The target was the small ribosomal subunit protein bS16 from Planctomycetota.

Target sequence: MVRIRLQRQGRRNAPFYRLNAIDQRTRRDGRVIEALGWFNPLEKDAEKQLSLNGERIQYWLSVGAQPTETVRDMLGRAELLPAKMKEQWEADRKHARDVVEQKKAAAEAEAAAAAAGEGEKAQG

Starting nanobody, numbered sequentially along the chain: QVQLVESGGALVQPGGSLRLSCAASGFTDTFYVDRWYRQAPGKEREWVAGMDSIFGDTSYEDSVKGRFTISRDDARNTVYLQMNSLKPEDTAVYYCNVGFLNSYWGQGTQVTVSS

Backbone model:
Amino acid sequence: MVRIRLQRQGRRNAPFYRLNAIDQRTRRDGRVIEALGWFNPLEKDAEKQLSLNGERIQYWLSVGAQPTETVRDMLGRAELLPAKMKEQWEADRKHARDVVEQKKAAAEAEAAAAAAGEGEKAQG
Amino acid sequence: QVQLVESGGALVQPGGSLRLSCAASGFTDTFYVDRWYRQAPGKEREWVAGMDSIFGDTSYEDSVKGRFTISRDDARNTVYLQMNSLKPEDTAVYYCNVGFLNSYWGQGTQVTVSS
């Protein structure tokens, strides 16, 4: 099973991530099959922040490699997901927004009920 | 419809403290970086602090290291910048930036450090 995974390098508070295709069958951490890029999240210069090998990423996805959830989000924003995976990713993003809105609405209703109860006590 | 709204900017005396907030609505990405920038009059916008969402690592511009702290409250979807030992040179409009590639910007909050 081939996974596409971020591997953290660098030191504490100086992170650097490598994006790798890995063979997960042979080890817990997996064996790196191919380096697919890198990401420096705290780099100030956008041109020096990210490097992705789009052709090789798309190849591995086309033959069934599975990105981690974090990598899927990364590749979705980078517009490197194949159409079926992109559709599922977008649906998952929409679902996540819907859940947040449902929780927000429930919290507002609970707060409003609590405020109404406090208002009744103050008036009575 | 992602919105970022900064707040907490104020006029403070040198040596004072402020906490800036950046409330995000509609933002649900799991891969992103939280950032604070600032822009003083007549200067280019400069990076102040960053925190990645993956492992929570932080980094700071040298001039604010030890005085400023970036943090996040995931339950409130809010990014903070705690600013201590403020100096006149910290006077600027402070901007929140959150995301990856297609990141989002707030409109800014004014911090003025003056006696």
């Amino acid at each position: 099973m081939v996974r596409i995974r971020l591997q953290r390098q660098g030191r504490r508070n100086a992170p650097f991530y490598r994006l790798n295709a890995i063979d997960q069958r042979t080890r817990r951490d997996g064996r790196v099959i191919e380096a697919l890029g890198w990401f420096n999240p705290l780099e100030k210069d956008a041109e020096k922040q990210l490097s992705l090998n789009g052709e090789r990423i798309q190849y591995w996805l086309s033959v069934g490699a599975q990105p981690t959830e974090t990598v899927r989000d990364m590749l979705g924003r980078a517009e490197l997901l194949p159409a079926k995976m992109k559709e599922q990713w977008e649906a998952d993003r929409k679902h996540a927004r819907d859940v947040v809105e449902q929780k927000k609405a429930a919290a507002e209703a609970e707060a409003a009920a609590a405020a109404a109860g406090e208002g009744e006590k103050a008036q009575g | 419809q992602v919105q970022l709204v900064e707040s907490g900017g104020a006029l403070v005396q040198p040596g004072g403290s402020l906490r800036l907030s950046c409330a995000a609505s509609g933002f649900t990405d799991t891969f992103y970086v939280d950032r604070w920038y600032r822009q003083a009059p007549g200067k280019e916008r400069e990076w102040v602090a960053g925190m990645d969402s993956i492992f929570g690592d932080t980094s700071y511009e040298d001039s604010v290291k030890g005085r400023f702290t970036i943090s996040r409250d995931d339950a409130r979807n809010t990014v903070y910048l705690q600013m201590n030992s403020l100096k006149p040179e910290d006077t600027a409009v402070y901007y929140c930036n959150v995301g990856f590639l297609n990141s989002y910007w707030g409109q800014g909050t004014q911090v003025t450090v003056s006696s």

All structures and outcomes were computed rather than measured, with each change judged by how a prediction model scored the interface.

The first candidate made the swap I54→P in the nanobody's CDR2, where the isoleucine lay against the target's Y17 and T70. It was predicted to be neutral, so the starting sequence remained the working design. Proline kept no steady contact, but the binder's F31 reached target Y17, its D52 reached P15, and its T28 added a hydrogen bond to R93. These gains may have covered the loss.

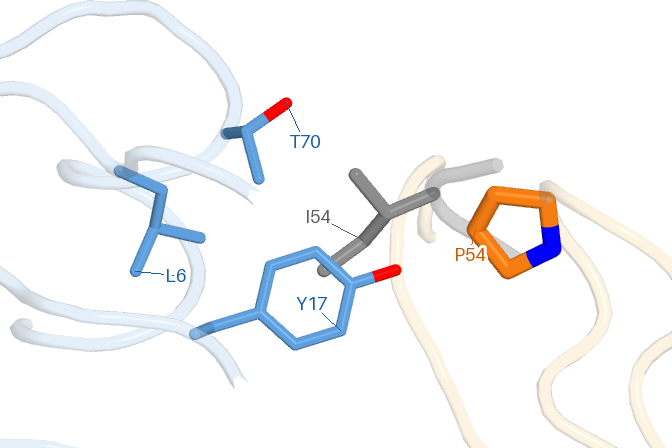
I54→P beside target L6, Y17 and T70, with the old side chain gray, the new one orange and the target's residues blue. Only one of the repeated predictions is pictured each time, with dashes for its possible hydrogen bonds; the text follows the consensus of the predictions, so the two can differ.

Also in CDR2, T58→S altered a residue that hydrogen-bonded to N13, in a target loop, through both backbone and side chain. The prediction was essentially unchanged, and threonine stayed. Serine only grazed target N13 and L42, while the binder's L101 picked up target R77. The threonine's hydrogen bonds apparently contributed little, as is common where water competes for the same partners.

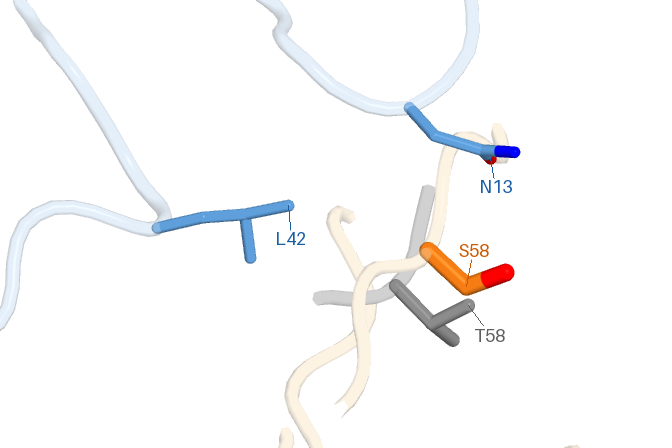
T58→S near target N13 and L42.

F31→S replaced a CDR1 ring that rested on the target's L6, F39, T70 and M74. This swap was predicted to be harmless, though no improvement, and was not kept. Serine found no lasting partner, and its neighbors rearranged: binder D29 moved its salt bridge from target R77 to R93, binder T30 traded a hydrogen bond to D73 for a backbone bond to R77, and binder T28 lost its backbone bond to R93. The loop's ability to find other polar contacts may explain why the ring was dispensable.

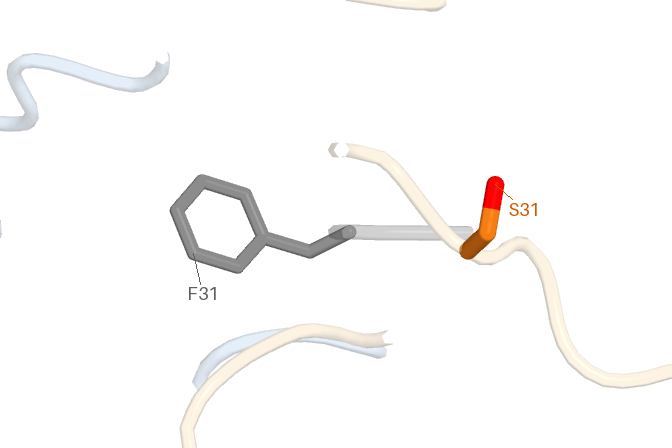
F31→S, with the old binder laid onto the new pose and no target residue close enough to be drawn.

The next candidate paired G50→Y in CDR2 with L101→F in CDR3. The glycine had only brushed target L42, and the leucine sat against target L50 and A78. The pair was inferior by the score and was dropped. Tyrosine contacted the target's P15, Y17, P41 and L42 and hydrogen-bonded to Y17, while phenylalanine added R77 to the leucine's partners. However, the pose shifted, separating binder F31 from target M74, W47 from K44 and D52 from P41. The added bulk probably disturbed the existing fit, though neither swap could be blamed alone.

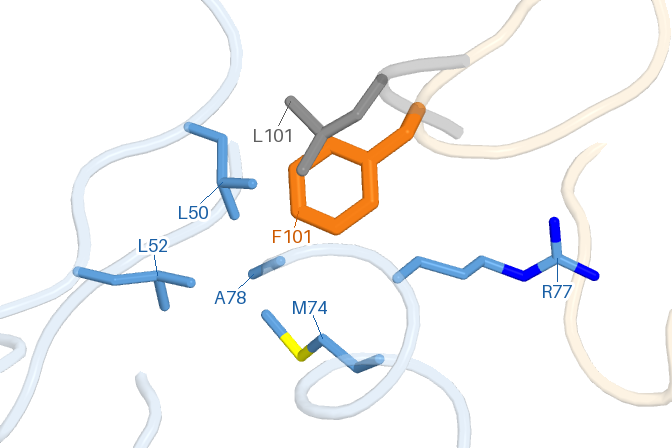
L101→F among target L50, L52, M74, R77 and A78.

F100→A shortened the CDR3 side chain that lay among the target's F39, L50, M74 and R77, where strand and helix residues meet. The change was predicted to be deleterious, and phenylalanine was retained. Alanine made no steady contact, and a new contact between binder L101 and target R77 did not make up for it. A methyl group was presumably too small to cover this largely hydrophobic patch.

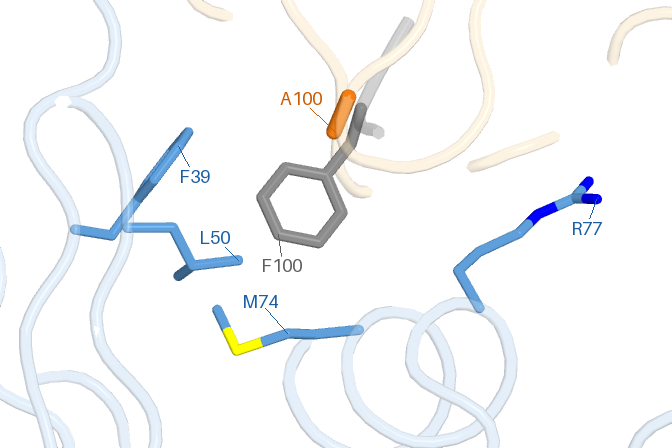
F100→A with target F39, L50, M74 and R77.

R35→F in CDR1 came together with I54→H. The arginine had been at the fringe of target P41 and Q49, and the isoleucine touched target Y17 and T70. Predicted to be harmful, the combination was set aside. Phenylalanine reached target L42, and histidine hydrogen-bonded to T70 but left Y17. Since proline at 54 had also left Y17 without penalty, that loss was not a sufficient explanation, and the cause remained unclear.

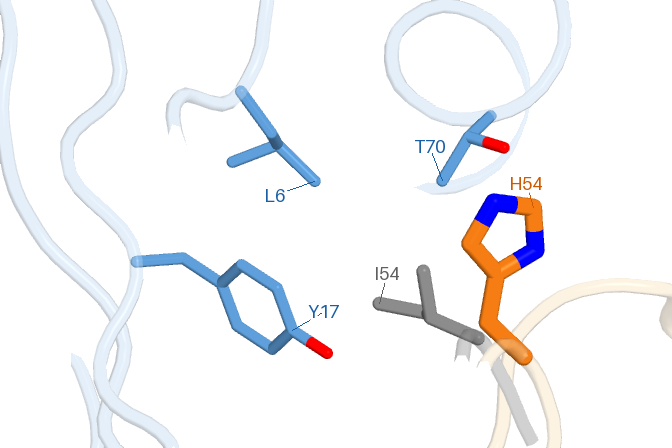
I54→H beside target L6, Y17 and T70.

Another candidate combined V33→E with F100→L. The valine, in CDR1, lay on the target's F39 and P41, and the phenylalanine shared F39 while also covering L50, M74 and R77. This candidate was far inferior by the score and was discarded. The model could not place it confidently, so no new contacts could be read. A charge against nonpolar surface and a smaller side chain at 100 were both plausible causes.

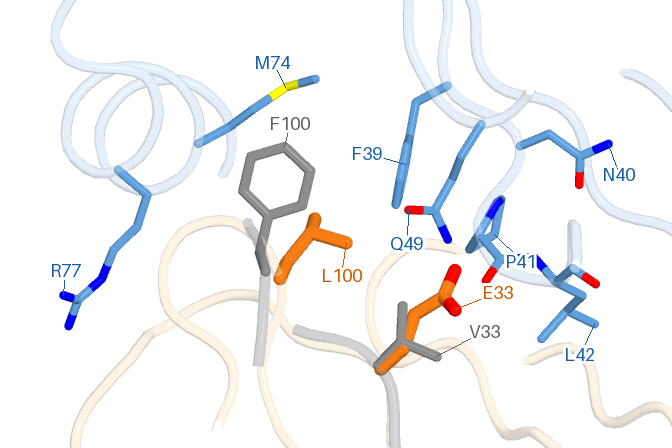
F100→L and V33→E, laid onto the earlier design's pose, near target F39, N40, P41, L42, Q49, M74 and R77.

S59→R and L101→I changed a CDR2 serine that touched target L42 and the CDR3 leucine on target L50 and A78. Together they were predicted to be neutral, leaving the working design as it was. Arginine stayed against L42 and hydrogen-bonded to its backbone, isoleucine kept the leucine's partners, and binder I54 slipped off target Y17. Both sites seemed to accept these side chains, although small opposing effects could have canceled.

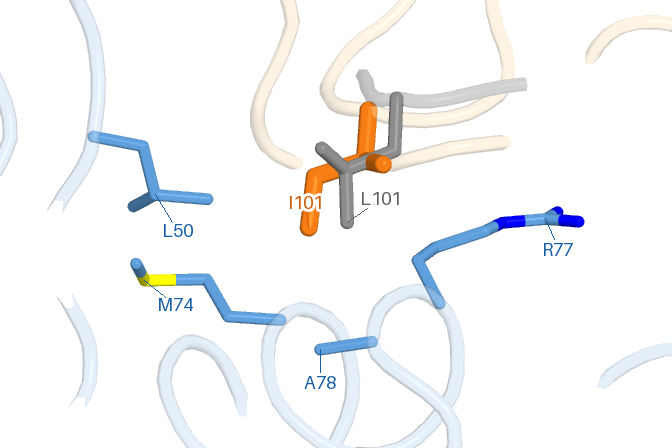
L101→I with target L50, M74, R77 and A78.

D52→L replaced a CDR2 aspartate that hydrogen-bonded to the target's Y17 and lay against both Y17 and P41. The swap was predicted to be harmful and was not adopted. Leucine contacted target Y17 and F39, and binder D57 took over the hydrogen bond to Y17. Meanwhile, binder V33 lost target P41, I54 lost Y17, and T58 lost its backbone bond to N13. The bulkier, nonpolar residue likely unsettled the surrounding loops at a cost greater than its own packing repaid.

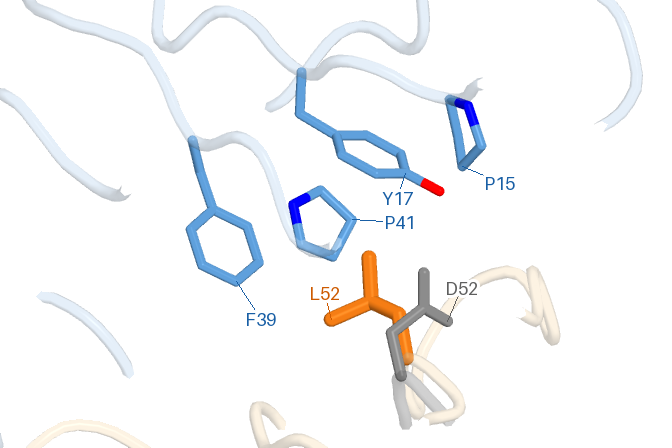
D52→L among target P15, Y17, F39 and P41.

V33→S and T58→N were then tested together, changing the valine on target F39 and P41 and the threonine bonded to target N13. The candidate proved inferior by the score, and both original residues stayed. Each new side chain made only glancing contact with those partners. Elsewhere, binder R35 bonded to the backbone of target P41, and a D29 salt bridge to target R93 appeared as T28 lost its backbone bond there. Because loosening the N13 contact had been harmless earlier, the valine's lost packing was the likelier cause, though it was not isolated.

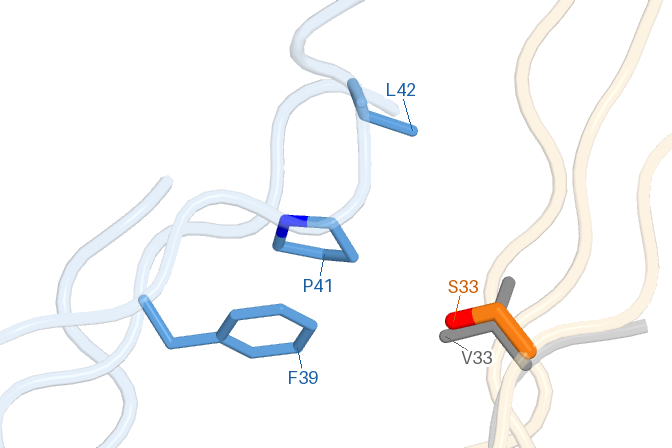
V33→S near target F39, P41 and L42.

The following candidate carried D57→E and F100→E. The CDR2 aspartate formed a salt bridge with the target's R8 and touched N13 and P15, while the phenylalanine occupied the patch around target F39 and M74. The pair was predicted to be strongly deleterious and was rejected. No reliable pose emerged. Placing a carboxylate on that hydrophobic patch was probably costly, but the longer acid at 57 may also have contributed.

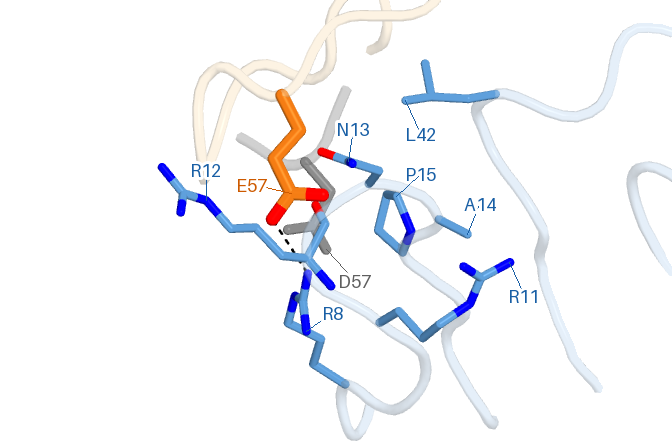
D57→E with target R8, R11, R12, N13, A14, P15 and L42.

F55→H exchanged one ring for another in CDR2, where phenylalanine leaned on the target's strand residues R8 and Y17. It was predicted to be beneficial, and this candidate became the working design. Histidine kept both contacts and added a hydrogen bond to Y17. A flat ring with polar nitrogens seemed well matched to a site built from arginine and tyrosine, which offer both stacking surfaces and polar groups.

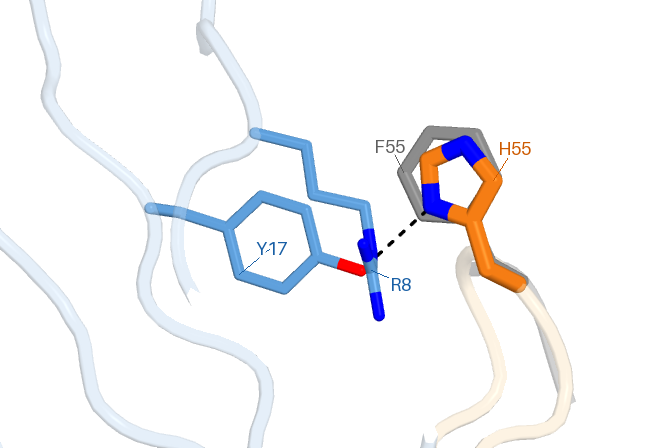
F55→H against target R8 and Y17.

On that background, S59→V altered the serine beside target L42. By the score it was inferior, so serine remained. Valine touched the same leucine, and the contacts did not explain the decline. Arginine had been tolerated here in a paired swap, so polarity or an unbranched start to the side chain may have mattered more than size.

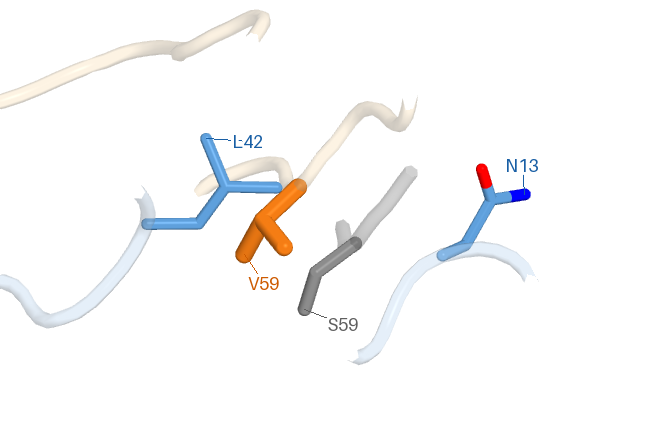
S59→V near target N13 and L42.

D57→E returned, this time with F100→R. In the working design, the aspartate paired with target R8, bonded to the backbone of N13 and touched P15, and the phenylalanine still covered target F39, L50, M74 and R77. The swaps were predicted to be very harmful and were not carried forward. Again the binder could not be placed with confidence. Arginine would have brought a positive charge onto hydrophobic surface beside target R77, but D57→E was never tested alone, so its share was unknown.

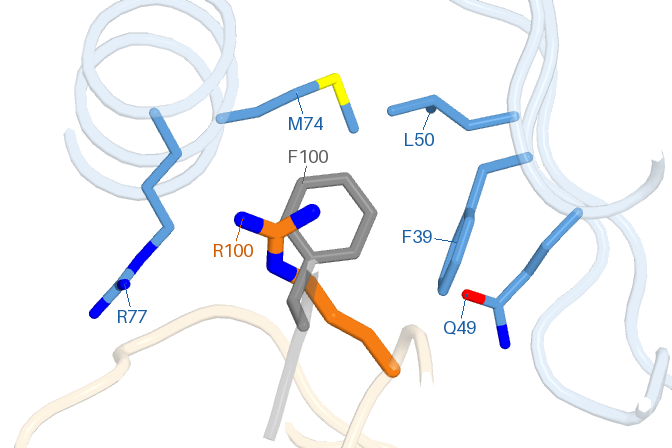
F100→R with target F39, Q49, L50, M74 and R77.

I54→W and D57→Y put aromatic rings in place of the isoleucine, now touching only target Y17, and the aspartate paired with target R8. The result was far inferior by the score, and the working design stood. Tryptophan stayed on Y17, while tyrosine hydrogen-bonded to R8 and contacted target R12 and P15. The salt bridge disappeared, as did the bonds to target N13 from binder positions 57 and 58. Losing the charge pair, crowding CDR2, or both could have been responsible.

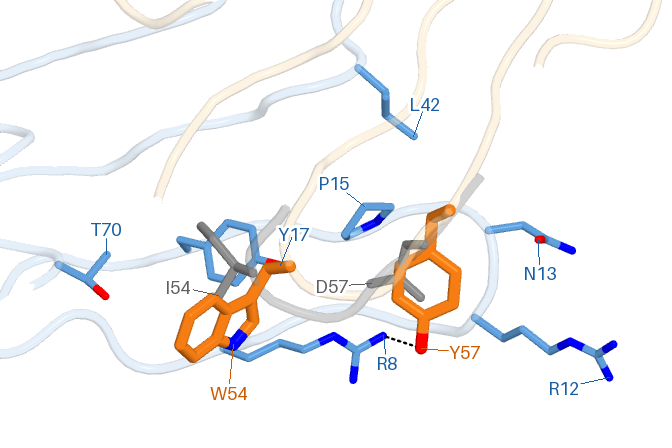
D57→Y and I54→W among target R8, R12, N13, P15, Y17, L42 and T70.

F31→L and I54→L changed the ring on the target's L6, F39, T70 and M74 and the isoleucine on its Y17. This pair was predicted to be helpful and entered the working design. Binder L31 gave up L6 but kept the other partners, and binder L54 extended from Y17 to F39. Binder D52 lost its hydrogen bond to Y17, which suggested that this bond was not essential. The leucines may have shared the surface around target F39 more comfortably, but neither could be credited separately.

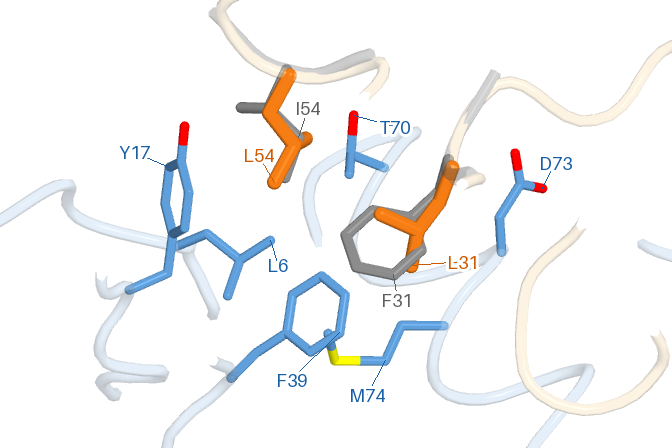
F31→L and I54→L with target L6, Y17, F39, T70, D73 and M74.

The best design overall therefore carried F31→L, I54→L and F55→H. It was far superior to the start by the score, and its interface was predicted with confidence.

Final sequence: QVQLVESGGALVQPGGSLRLSCAASGFTDTLYVDRWYRQAPGKEREWVAGMDSLHGDTSYEDSVKGRFTISRDDARNTVYLQMNSLKPEDTAVYYCNVGFLNSYWGQGTQVTVSS

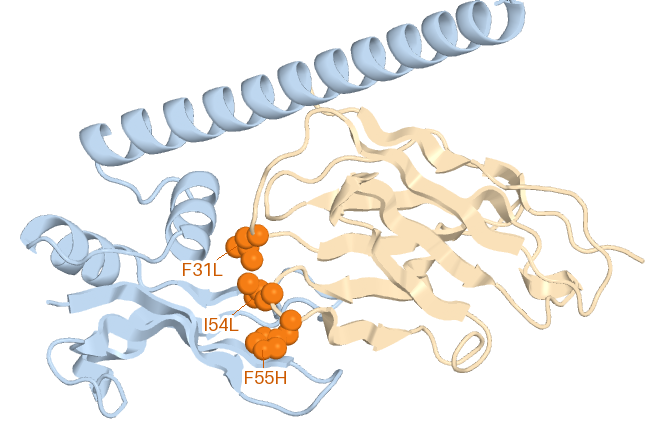
The whole final complex, with the target pale blue, the binder pale orange and the side chains that differ from the start as orange spheres.

The predictions favored a binder that covered the target's hydrophobic surface around F39 with well-sized side chains. Phenylalanine at binder position 100 was the clearest anchor, since every candidate that replaced it fared worse. Around it, the favored design had leucine at 31 against target F39, T70 and M74, leucine at 54 against Y17 and F39, valine at 33 on P41, and leucine at 101 on L50 and A78.

At the more polar site around target R8, N13 and Y17, the predictions favored histidine at binder position 55, the only gain traced to a single swap. They also supported keeping aspartate at 52 and serine at 59, and probably the aspartate at 57 that paired with R8, although it was changed only alongside other residues. Binder positions 28 to 30 supplied adaptable polar contacts to target D73, R77 and R93, and position 58 tolerated serine.

The predictions argued against leucine at 52, valine at 59 and a small residue at 100. On the weaker evidence of paired swaps, they also disfavored charge at 100, polar residues at 33 and added aromatic bulk at 35, 50, 54, 57 or 101. Extra contacts alone did not ensure a better predicted interface, and the swaps that were kept were modest changes that preserved most of the existing fit.